Q: The target is the RapGH repressor from Flavobacteriales: MTLTPEKIEFLKSFGKRIETLRNEKKLSLRQLSQNCDIDYSDISKIEKGLRNIQISTILELAKGLDIQPKQLFDFETDKS

The starting antibody Fv, numbered sequentially along each chain, is: VH: EVQLVESGGGLVQPGGSLRLSCAASGFTFSRYYMTWVRQAPGKGLEWVSVIRTGGSTDYADSVKGRFTISRHNSKNTLFLQMNSLRAEDTAVYYCARSTEAGRMDVWGQGTTVTVSS VL: DIQMTQSPSSLSASVGDRVTITCRASQSVGYFLNWYQQKPGKAPKLLIFAASGLQTGAPSRFSGSGSGTDFTLTISSLQPEDFATYYCQQTYDDKSLTFGQGTKLEIK

The two are predicted to dock like this:
């Protein structure tokens, strides 16, 4: 299934935000995976913007990073 | 109005140094990635460096170890420190605002760097 | 690094023509491909993002398609102001945001 260009870019931006937070916490993919119910290969694909994920996955990522879920969305999107 | 203005270009000898600046206005500077892209005379665009919102950086292999990208978020200013300059660094240097996805949606008009003996 | 190869390197076309420019990546970049327009003496301007998304303010005669390694920029009805050089850029590898070498479009 092909997502719209806007959704593709959103997933890329979201994934980059996760990678940034993980690196700020000095966590490897495996270490983040140990802190939540997400396999490290899936985390890698999410970070690359290759996965469209469920909202419940957002909660797992926030748990694994020890942050509030709103912090995952601290990036700019196209507002037009 | 979103605007980027580069400065600091000029003529420099091989082995010399130069510091480029990019003044940003009209948007929340700290929330965007910032990039440098250069264009040698008669040539295409070449990505040089990125600095991300969290402060991490990456560089093209051709400049790694010689160039340093930095930003002052409180002053809305991006910098490129260029050391050990070579003739092949001669180009127009553009600063550009980038989303986390890599979309370079706002560009400055460029500043010219000429490295010549 | 992911190498981006554009074809043709240059072309001439008439006002009203349909123009197609291609970009090939040395490995898959998914949909993470942008197109830029650059007029002589000016900074580049974003036209297309994520392979097919039209940037706000870009004319609707521009469209993008493709995924993986093969991408196309199409101008449906060429206008005099479309004389420019066009660049593709991959953003899949965000540690090395490489551009294609450019395609110069001249209007007859």
């Amino acid at each position: 299934m092909t997502l719209t260009p806007e959704k593709i870019e959103f997933l890329k931006s979201f994934g980059k935000r996760i990678e940034t937070l993980r690196n700020e916490k000095k966590l490897s993919l495996r270490q983040l995976s140990q802190n939540c119910d997400i396999d490290y290969s899936d985390i890698s694909k999410i970070e690359k913007g290759l996965r469209n994920i469920q909202i419940s996955t957002i909660l797992e990522l926030a748990k694994g990073l020890d942050i509030q879920p709103k912090q995952l969305f601290d990036f700019e999107t196209d507002k037009s | 109005e979103v605007q980027l203005v580069e400065s600091g270009g000029g003529l420099v000898q091989p082995g010399g140094s130069l510091r480029l600046s990019c003044a940003a206005s009209g948007f929340t500077f700290s929330r965007y990635y910032m990039t440098w892209v250069r264009q040698a005379p008669g040539k295409g665009l070449e990505w040089v460096s990125v600095i991300r919102t969290g402060g991490s950086t990456d560089y093209a292999d051709s400049v790694k170890g010689r160039f340093t990208i930095s930003r002052h978020n409180s002053k809305n200013t991006l910098f490129l420190q260029m050391n050990s300059l070579r003739a092949e660094d001669t180009a127009v240097y553009y600063c550009a605002r980038s989303t986390e996805a890599g979309r370079m949606d706002v560009w400055g008009q460029g500043t010219t760097v000429t490295v010549s003996s | 690094d992911i190498q981006m190869t554009q074809s043709p390197s240059s072309l001439s076309a008439s006002v009203g023509d349909r123009v197609t420019i291609t970009c090939r990546a040395s490995q898959s970049v998914g949909y993470f491909l942008n197109w830029y327009q650059q007029k002589p003496g000016k900074a580049p301007k974003l036209l297309i993002f994520a392979a097919s998304g039209l940037q706000t303010g870009a004319p609707s005669r521009f469209s993008g398609s493709g995924s993986g390694t093969d991408f196309t920029l199409t101008i449906s009805s060429l206008q005099p102001e479309d004389f420019a050089t066009y660049y593709c850029q991959q953003t899949y590898d965000d540690k090395s945001l490489t551009f294609g070498q450019g395609t110069k479009l001249e209007i007859k």

A: All structures and binding effects described here come from computational prediction, not laboratory measurement.

Q: What does heavy T99->K/A101->R do?

A: Predicted affinity is far lower. In CDR-H3, heavy T99 originally grazes target E9, while heavy A101 nestles against target E9 and K12. The candidate has no reliable placement, so its contacts are unknown. Two long, positive side chains may crowd the site or repel target K12, but neither mutation is tested alone.

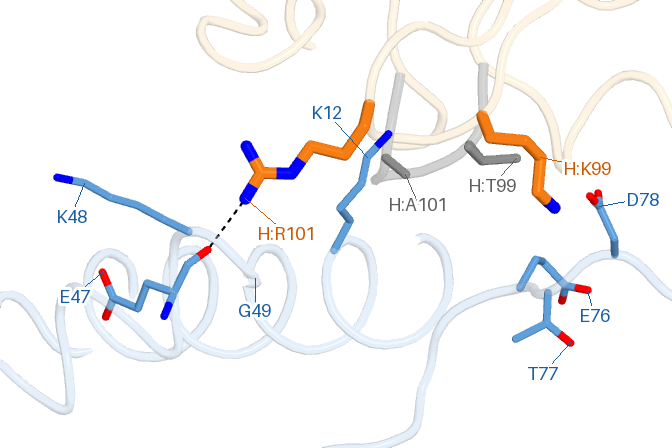
Heavy T99->K/A101->R near target K12, E76, T77 and D78, with old side chains gray, new ones orange and target residues blue. In every panel, a dashed line is a polar contact in that particular model; the text goes by what most predictions agree on, which may be fewer bonds.

Q: And light F32->R?

A: It is computed to be strongly unfavorable. Light F32, in CDR-L1, rests against target I8, K12 and G49, and with arginine the complex cannot be placed with confidence. A positive charge probably suits this hydrophobic contact poorly, especially beside a lysine.

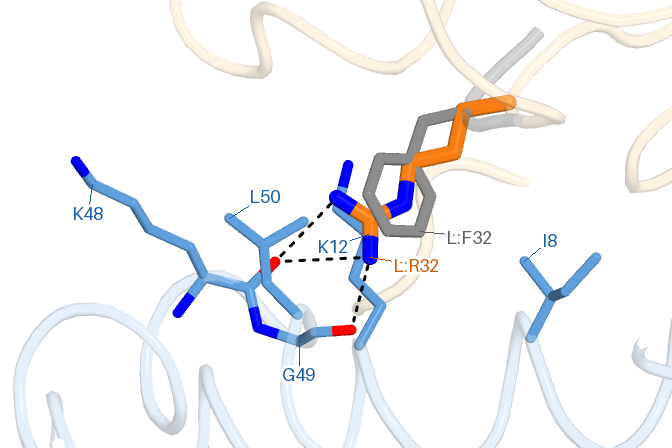
Light F32->R with target I8, K12, K48, G49 and L50.

Q: How does light F49->K fare?

A: It ranks lower. This framework phenylalanine lies across target P5, E6 and E9. Lysine might seem a natural partner for the glutamates, but the resulting arrangement is uncertain. The ring's broad surface may matter more than opposite charge.

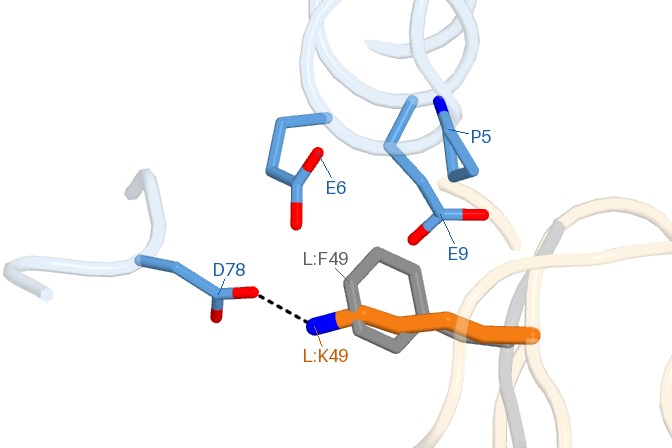
Light F49->K with target P5, E6, E9 and D78.

Q: What about light F32->H?

A: The prediction is essentially unchanged. Histidine keeps target K12, gives up I8 and G49, and hydrogen bonds to the backbone of K48, which light Y92 now also touches. These gains plausibly offset the lost packing.

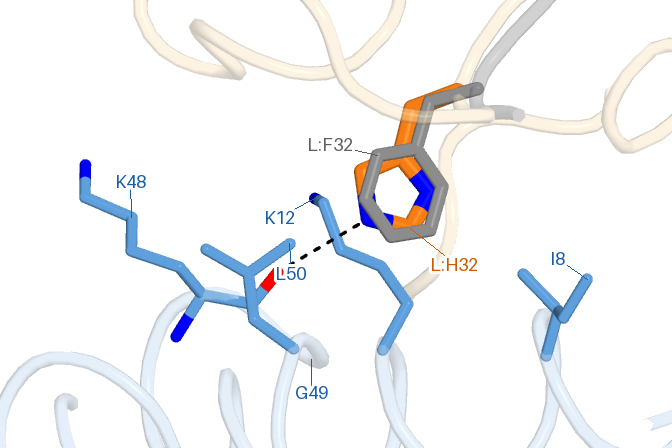
Light F32->H with target I8, K12, K48, G49 and L50.

Q: What happens with heavy G54->S/E100->P?

A: The modelled interaction gets much stronger, and this candidate becomes the incumbent. Heavy position 54, in CDR-H2, only brushes target T20 and E24 with either residue. In CDR-H3, heavy E100 contacts target S13 and F75, whereas proline contacts S13 and K16. Proline may stiffen the loop and removes a charge from a packed position, though the two mutations share the credit. The gain comes despite light T91 losing its backbone hydrogen bond to target K12, and heavy D105 approaching the like-charged target D78.

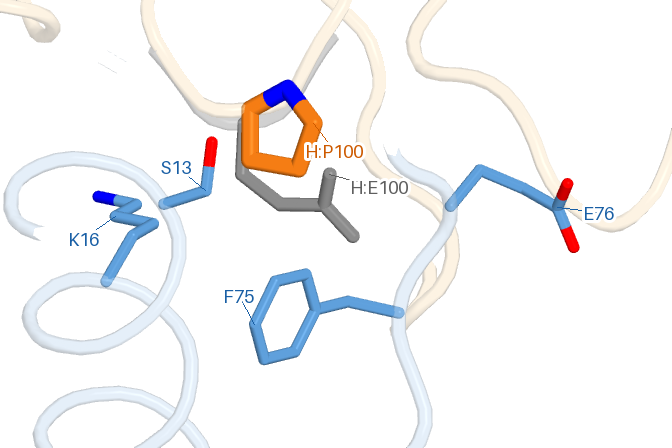
Heavy E100->P with target S13, K16, F75 and E76.

Q: Where does light F32->M land?

A: It comes out level with the incumbent. Methionine retains target K12 and G49 but not I8. Light D94 gains a salt bridge to target K12, while heavy Y33 and R52 stop packing against target K16. A ring is apparently not essential at light position 32.

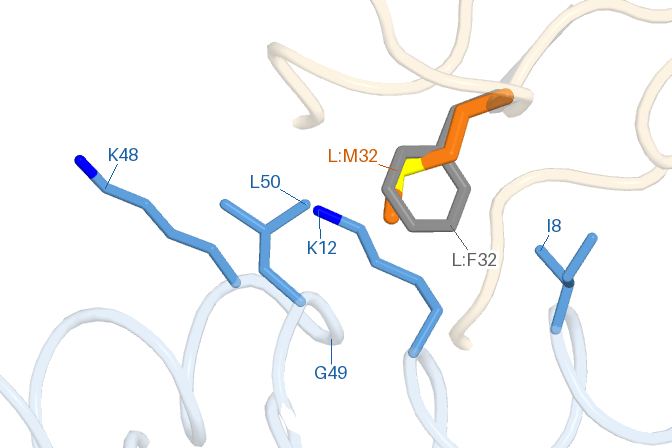
Light F32->M with target I8, K12, K48, G49 and L50.

Q: What is the effect of light G30->Y?

A: Predicted affinity is higher, and the mutation is carried forward. The CDR-L1 glycine makes no consistent contact, but tyrosine reaches target L50, a loop residue. Light F32 also meets that leucine, and heavy T99 gains a hydrogen bond to target E9. Covering the leucine's hydrophobic surface probably helps.

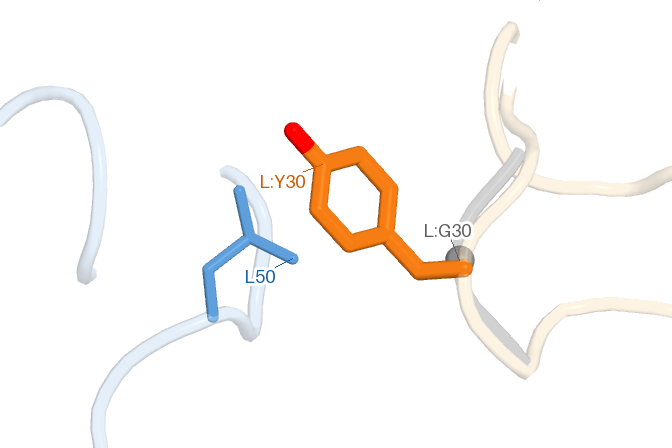
Light G30->Y with target L50.

Q: And heavy R31->Q?

A: It comes out behind in the prediction. From CDR-H1, arginine forms salt bridges with target D74 and E76. Glutamine still leans against E76 but, being neutral, makes neither bridge, which suggests that this acidic loop rewards a positive charge.

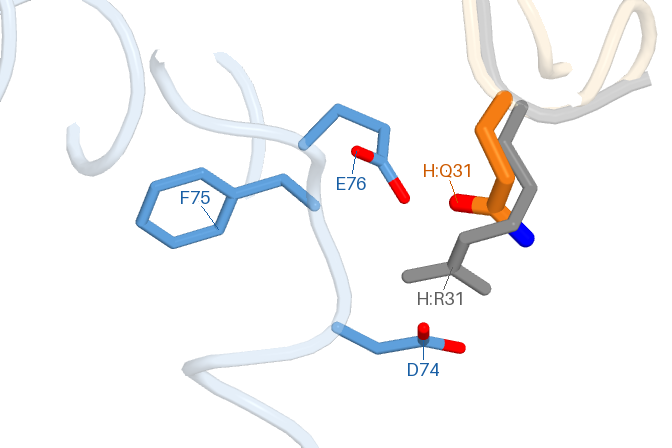
Heavy R31->Q with target D74, F75 and E76.

Q: What does light Y31->L do?

A: It ranks about the same. Tyrosine and leucine both contact target I8 from CDR-L1, so hydrophobic surface seems sufficient, without a ring or hydroxyl.

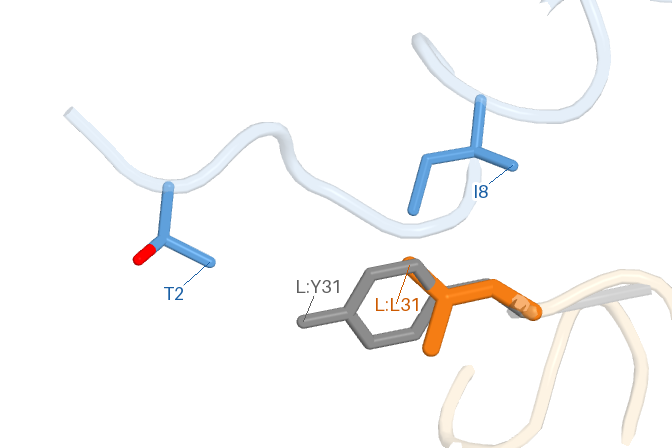
Light Y31->L with target T2 and I8.

Q: How about light D94->P?

A: The modelled interaction gets much weaker. The CDR-L3 aspartate touches target K16 and forms a salt bridge with it, while proline holds no lasting contact. The backbone hydrogen bond to target K12 shifts from light Y92 to light T91, light F32 loses target G49, and heavy T99 loses its bond to target E9. Both the missing charge and a reshaped loop may contribute.

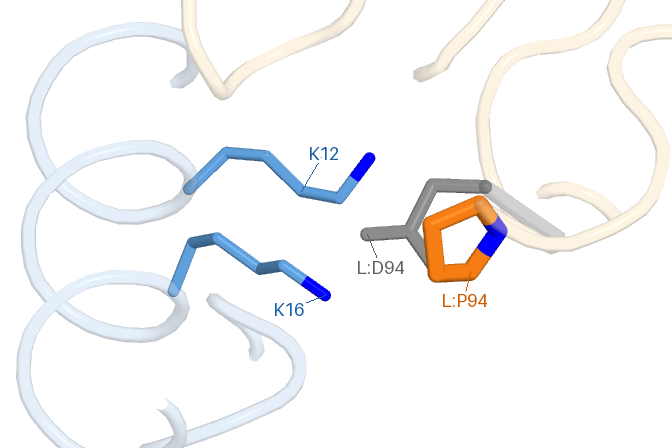
Light D94->P with target K12 and K16.

Q: What comes of heavy D105->R?

A: It is computed to be favorable, giving a new incumbent. The CDR-H3 aspartate sits near target D78, and arginine replaces that likely repulsion with a salt bridge. Heavy R97 now bridges to the same residue, while heavy R103 stops doing so. Heavy T99 trades its hydrogen bond to target E9 for packing against target T77 and D78. Better charge matching is the likely reason.

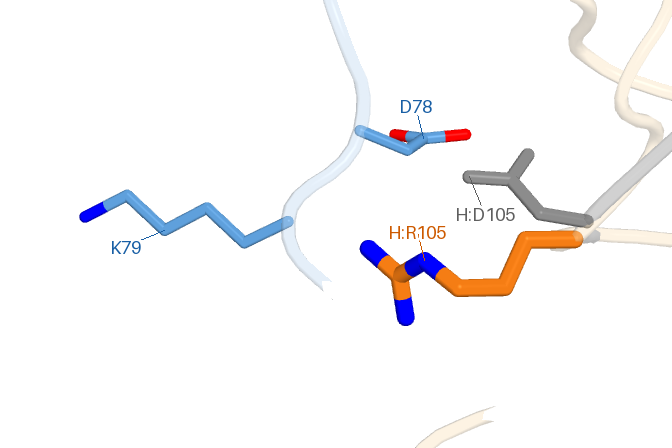
Heavy D105->R with target D78 and K79.

Q: What about heavy Y33->S/light Y92->L?

A: This candidate ranks lower. In CDR-H1, serine loses the contact that heavy Y33 makes with target K16. In CDR-L3, leucine preserves the backbone hydrogen bond of light Y92 to target K12, but not its packing against target K48 and L50. Either missing ring could be responsible.

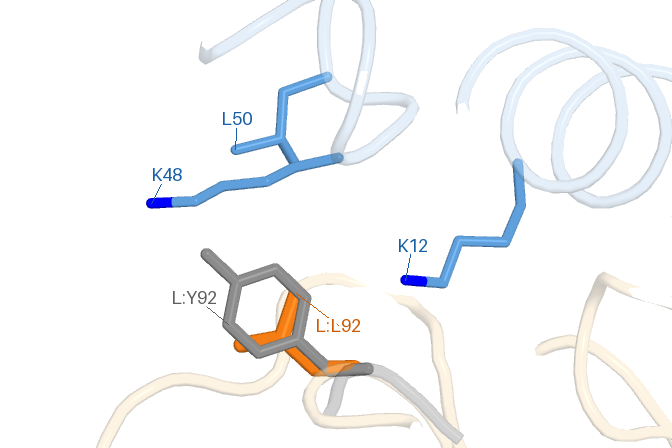
Light Y92->L with target K12, K48 and L50.

Q: And heavy Y33->R/light F49->H?

A: It falls far behind in the prediction. Arginine only skims target K16, where tyrosine rests against it. Histidine keeps target P5 and E9 and hydrogen bonds to E9, but loses E6. Heavy R52 withdraws from target K16 and light F32 from target G49, while light A50 gains target E9 and light T91 bonds to target K12. Repulsion between the new arginine and target K16 is plausible, but the mutations' effects cannot be separated.

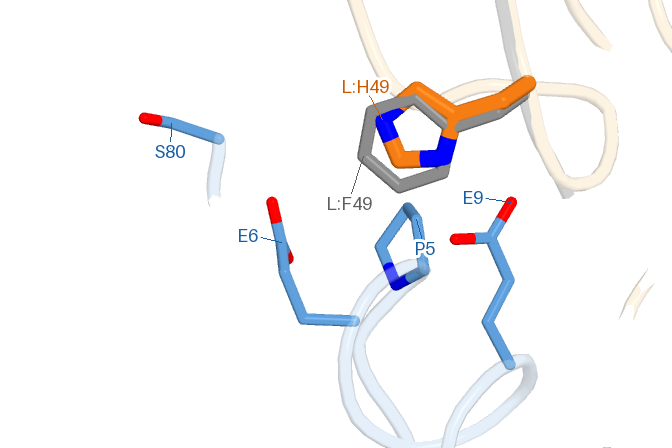
Light F49->H with target P5, E6, E9 and S80.

Q: How does light F32->Y compare?

A: Predicted affinity hardly moves. Tyrosine still packs against target I8 and K12, and exchanges packing at G49 and L50 for hydrogen bonds to the backbones of I8 and G49. Light F49 also reaches target S80. The exchange appears to be even.

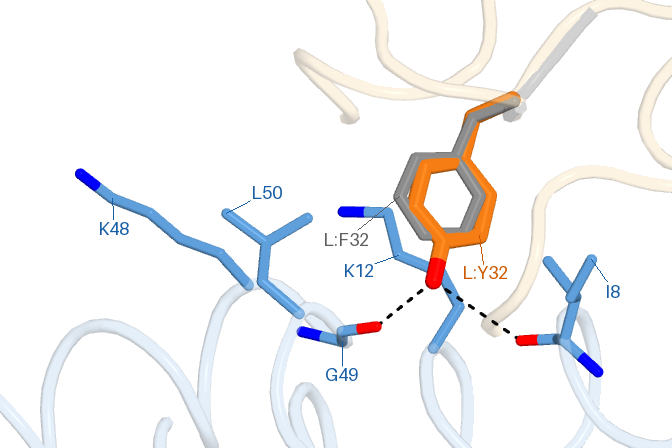
Light F32->Y with target I8, K12, K48, G49 and L50.

Q: What does light T56->H do?

A: It is computed to be neutral. In CDR-L2, threonine touches target S80 and hydrogen bonds to its backbone, while histidine keeps only the packing. This bond to the end of the target chain seems to contribute little.

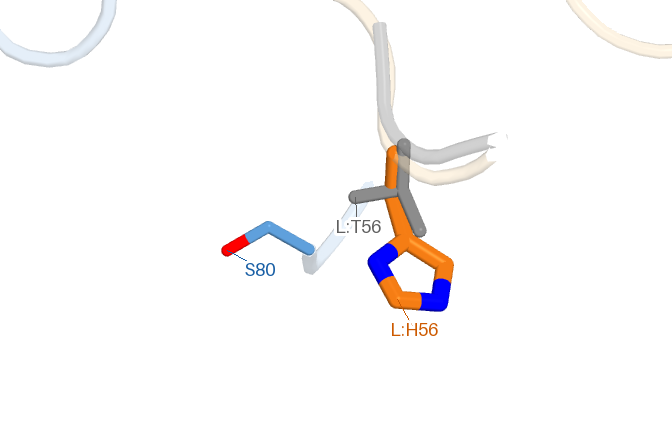
Light T56->H with target S80.

Q: Which design is best overall?

A: The one carrying heavy G54->S/E100->P/D105->R and light G30->Y. It ranks far higher than the start, with a confidently predicted interface: VH: EVQLVESGGGLVQPGGSLRLSCAASGFTFSRYYMTWVRQAPGKGLEWVSVIRTSGSTDYADSVKGRFTISRHNSKNTLFLQMNSLRAEDTAVYYCARSTPAGRMRVWGQGTTVTVSS VL: DIQMTQSPSSLSASVGDRVTITCRASQSVYYFLNWYQQKPGKAPKLLIFAASGLQTGAPSRFSGSGSGTDFTLTISSLQPEDFATYYCQQTYDDKSLTFGQGTKLEIK

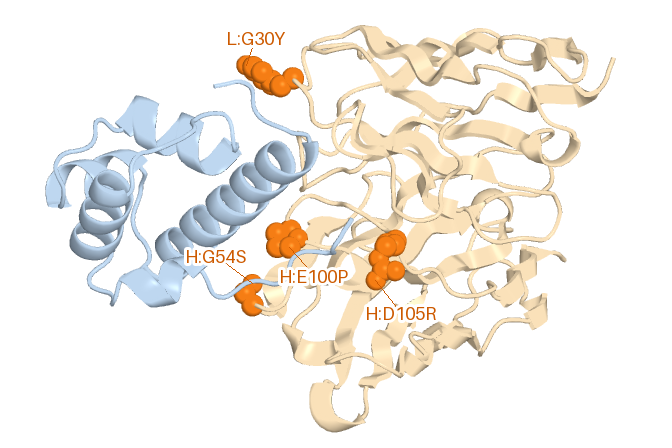
The final complex, with the target pale blue, the binder pale orange and side chains that differ from the start as orange spheres.

Q: What does this target want from a binder?

A: The predictions favor charges matched to each patch: arginine at heavy 31 for target D74 and E76, arginine at heavy 105 for target D78, and aspartate at light 94 for target K16.

They also favor uncharged packing surfaces: tyrosine at light 30 over target L50, and phenylalanine at light 49 across target P5, E6 and E9. Light 31 accepts tyrosine or leucine, and light 32 accepts phenylalanine, tyrosine, methionine or histidine. Proline at heavy 100 with serine at heavy 54 is favored as a pair, as is keeping the tyrosines at heavy 33 and light 92.

They disfavor arginine at light 32, lysine at light 49, proline at light 94, long positive side chains at heavy 99 and 101 together, and arginine at heavy 33 combined with histidine at light 49. Adding a hydrogen bond at the expense of packing brings no clear predicted gain.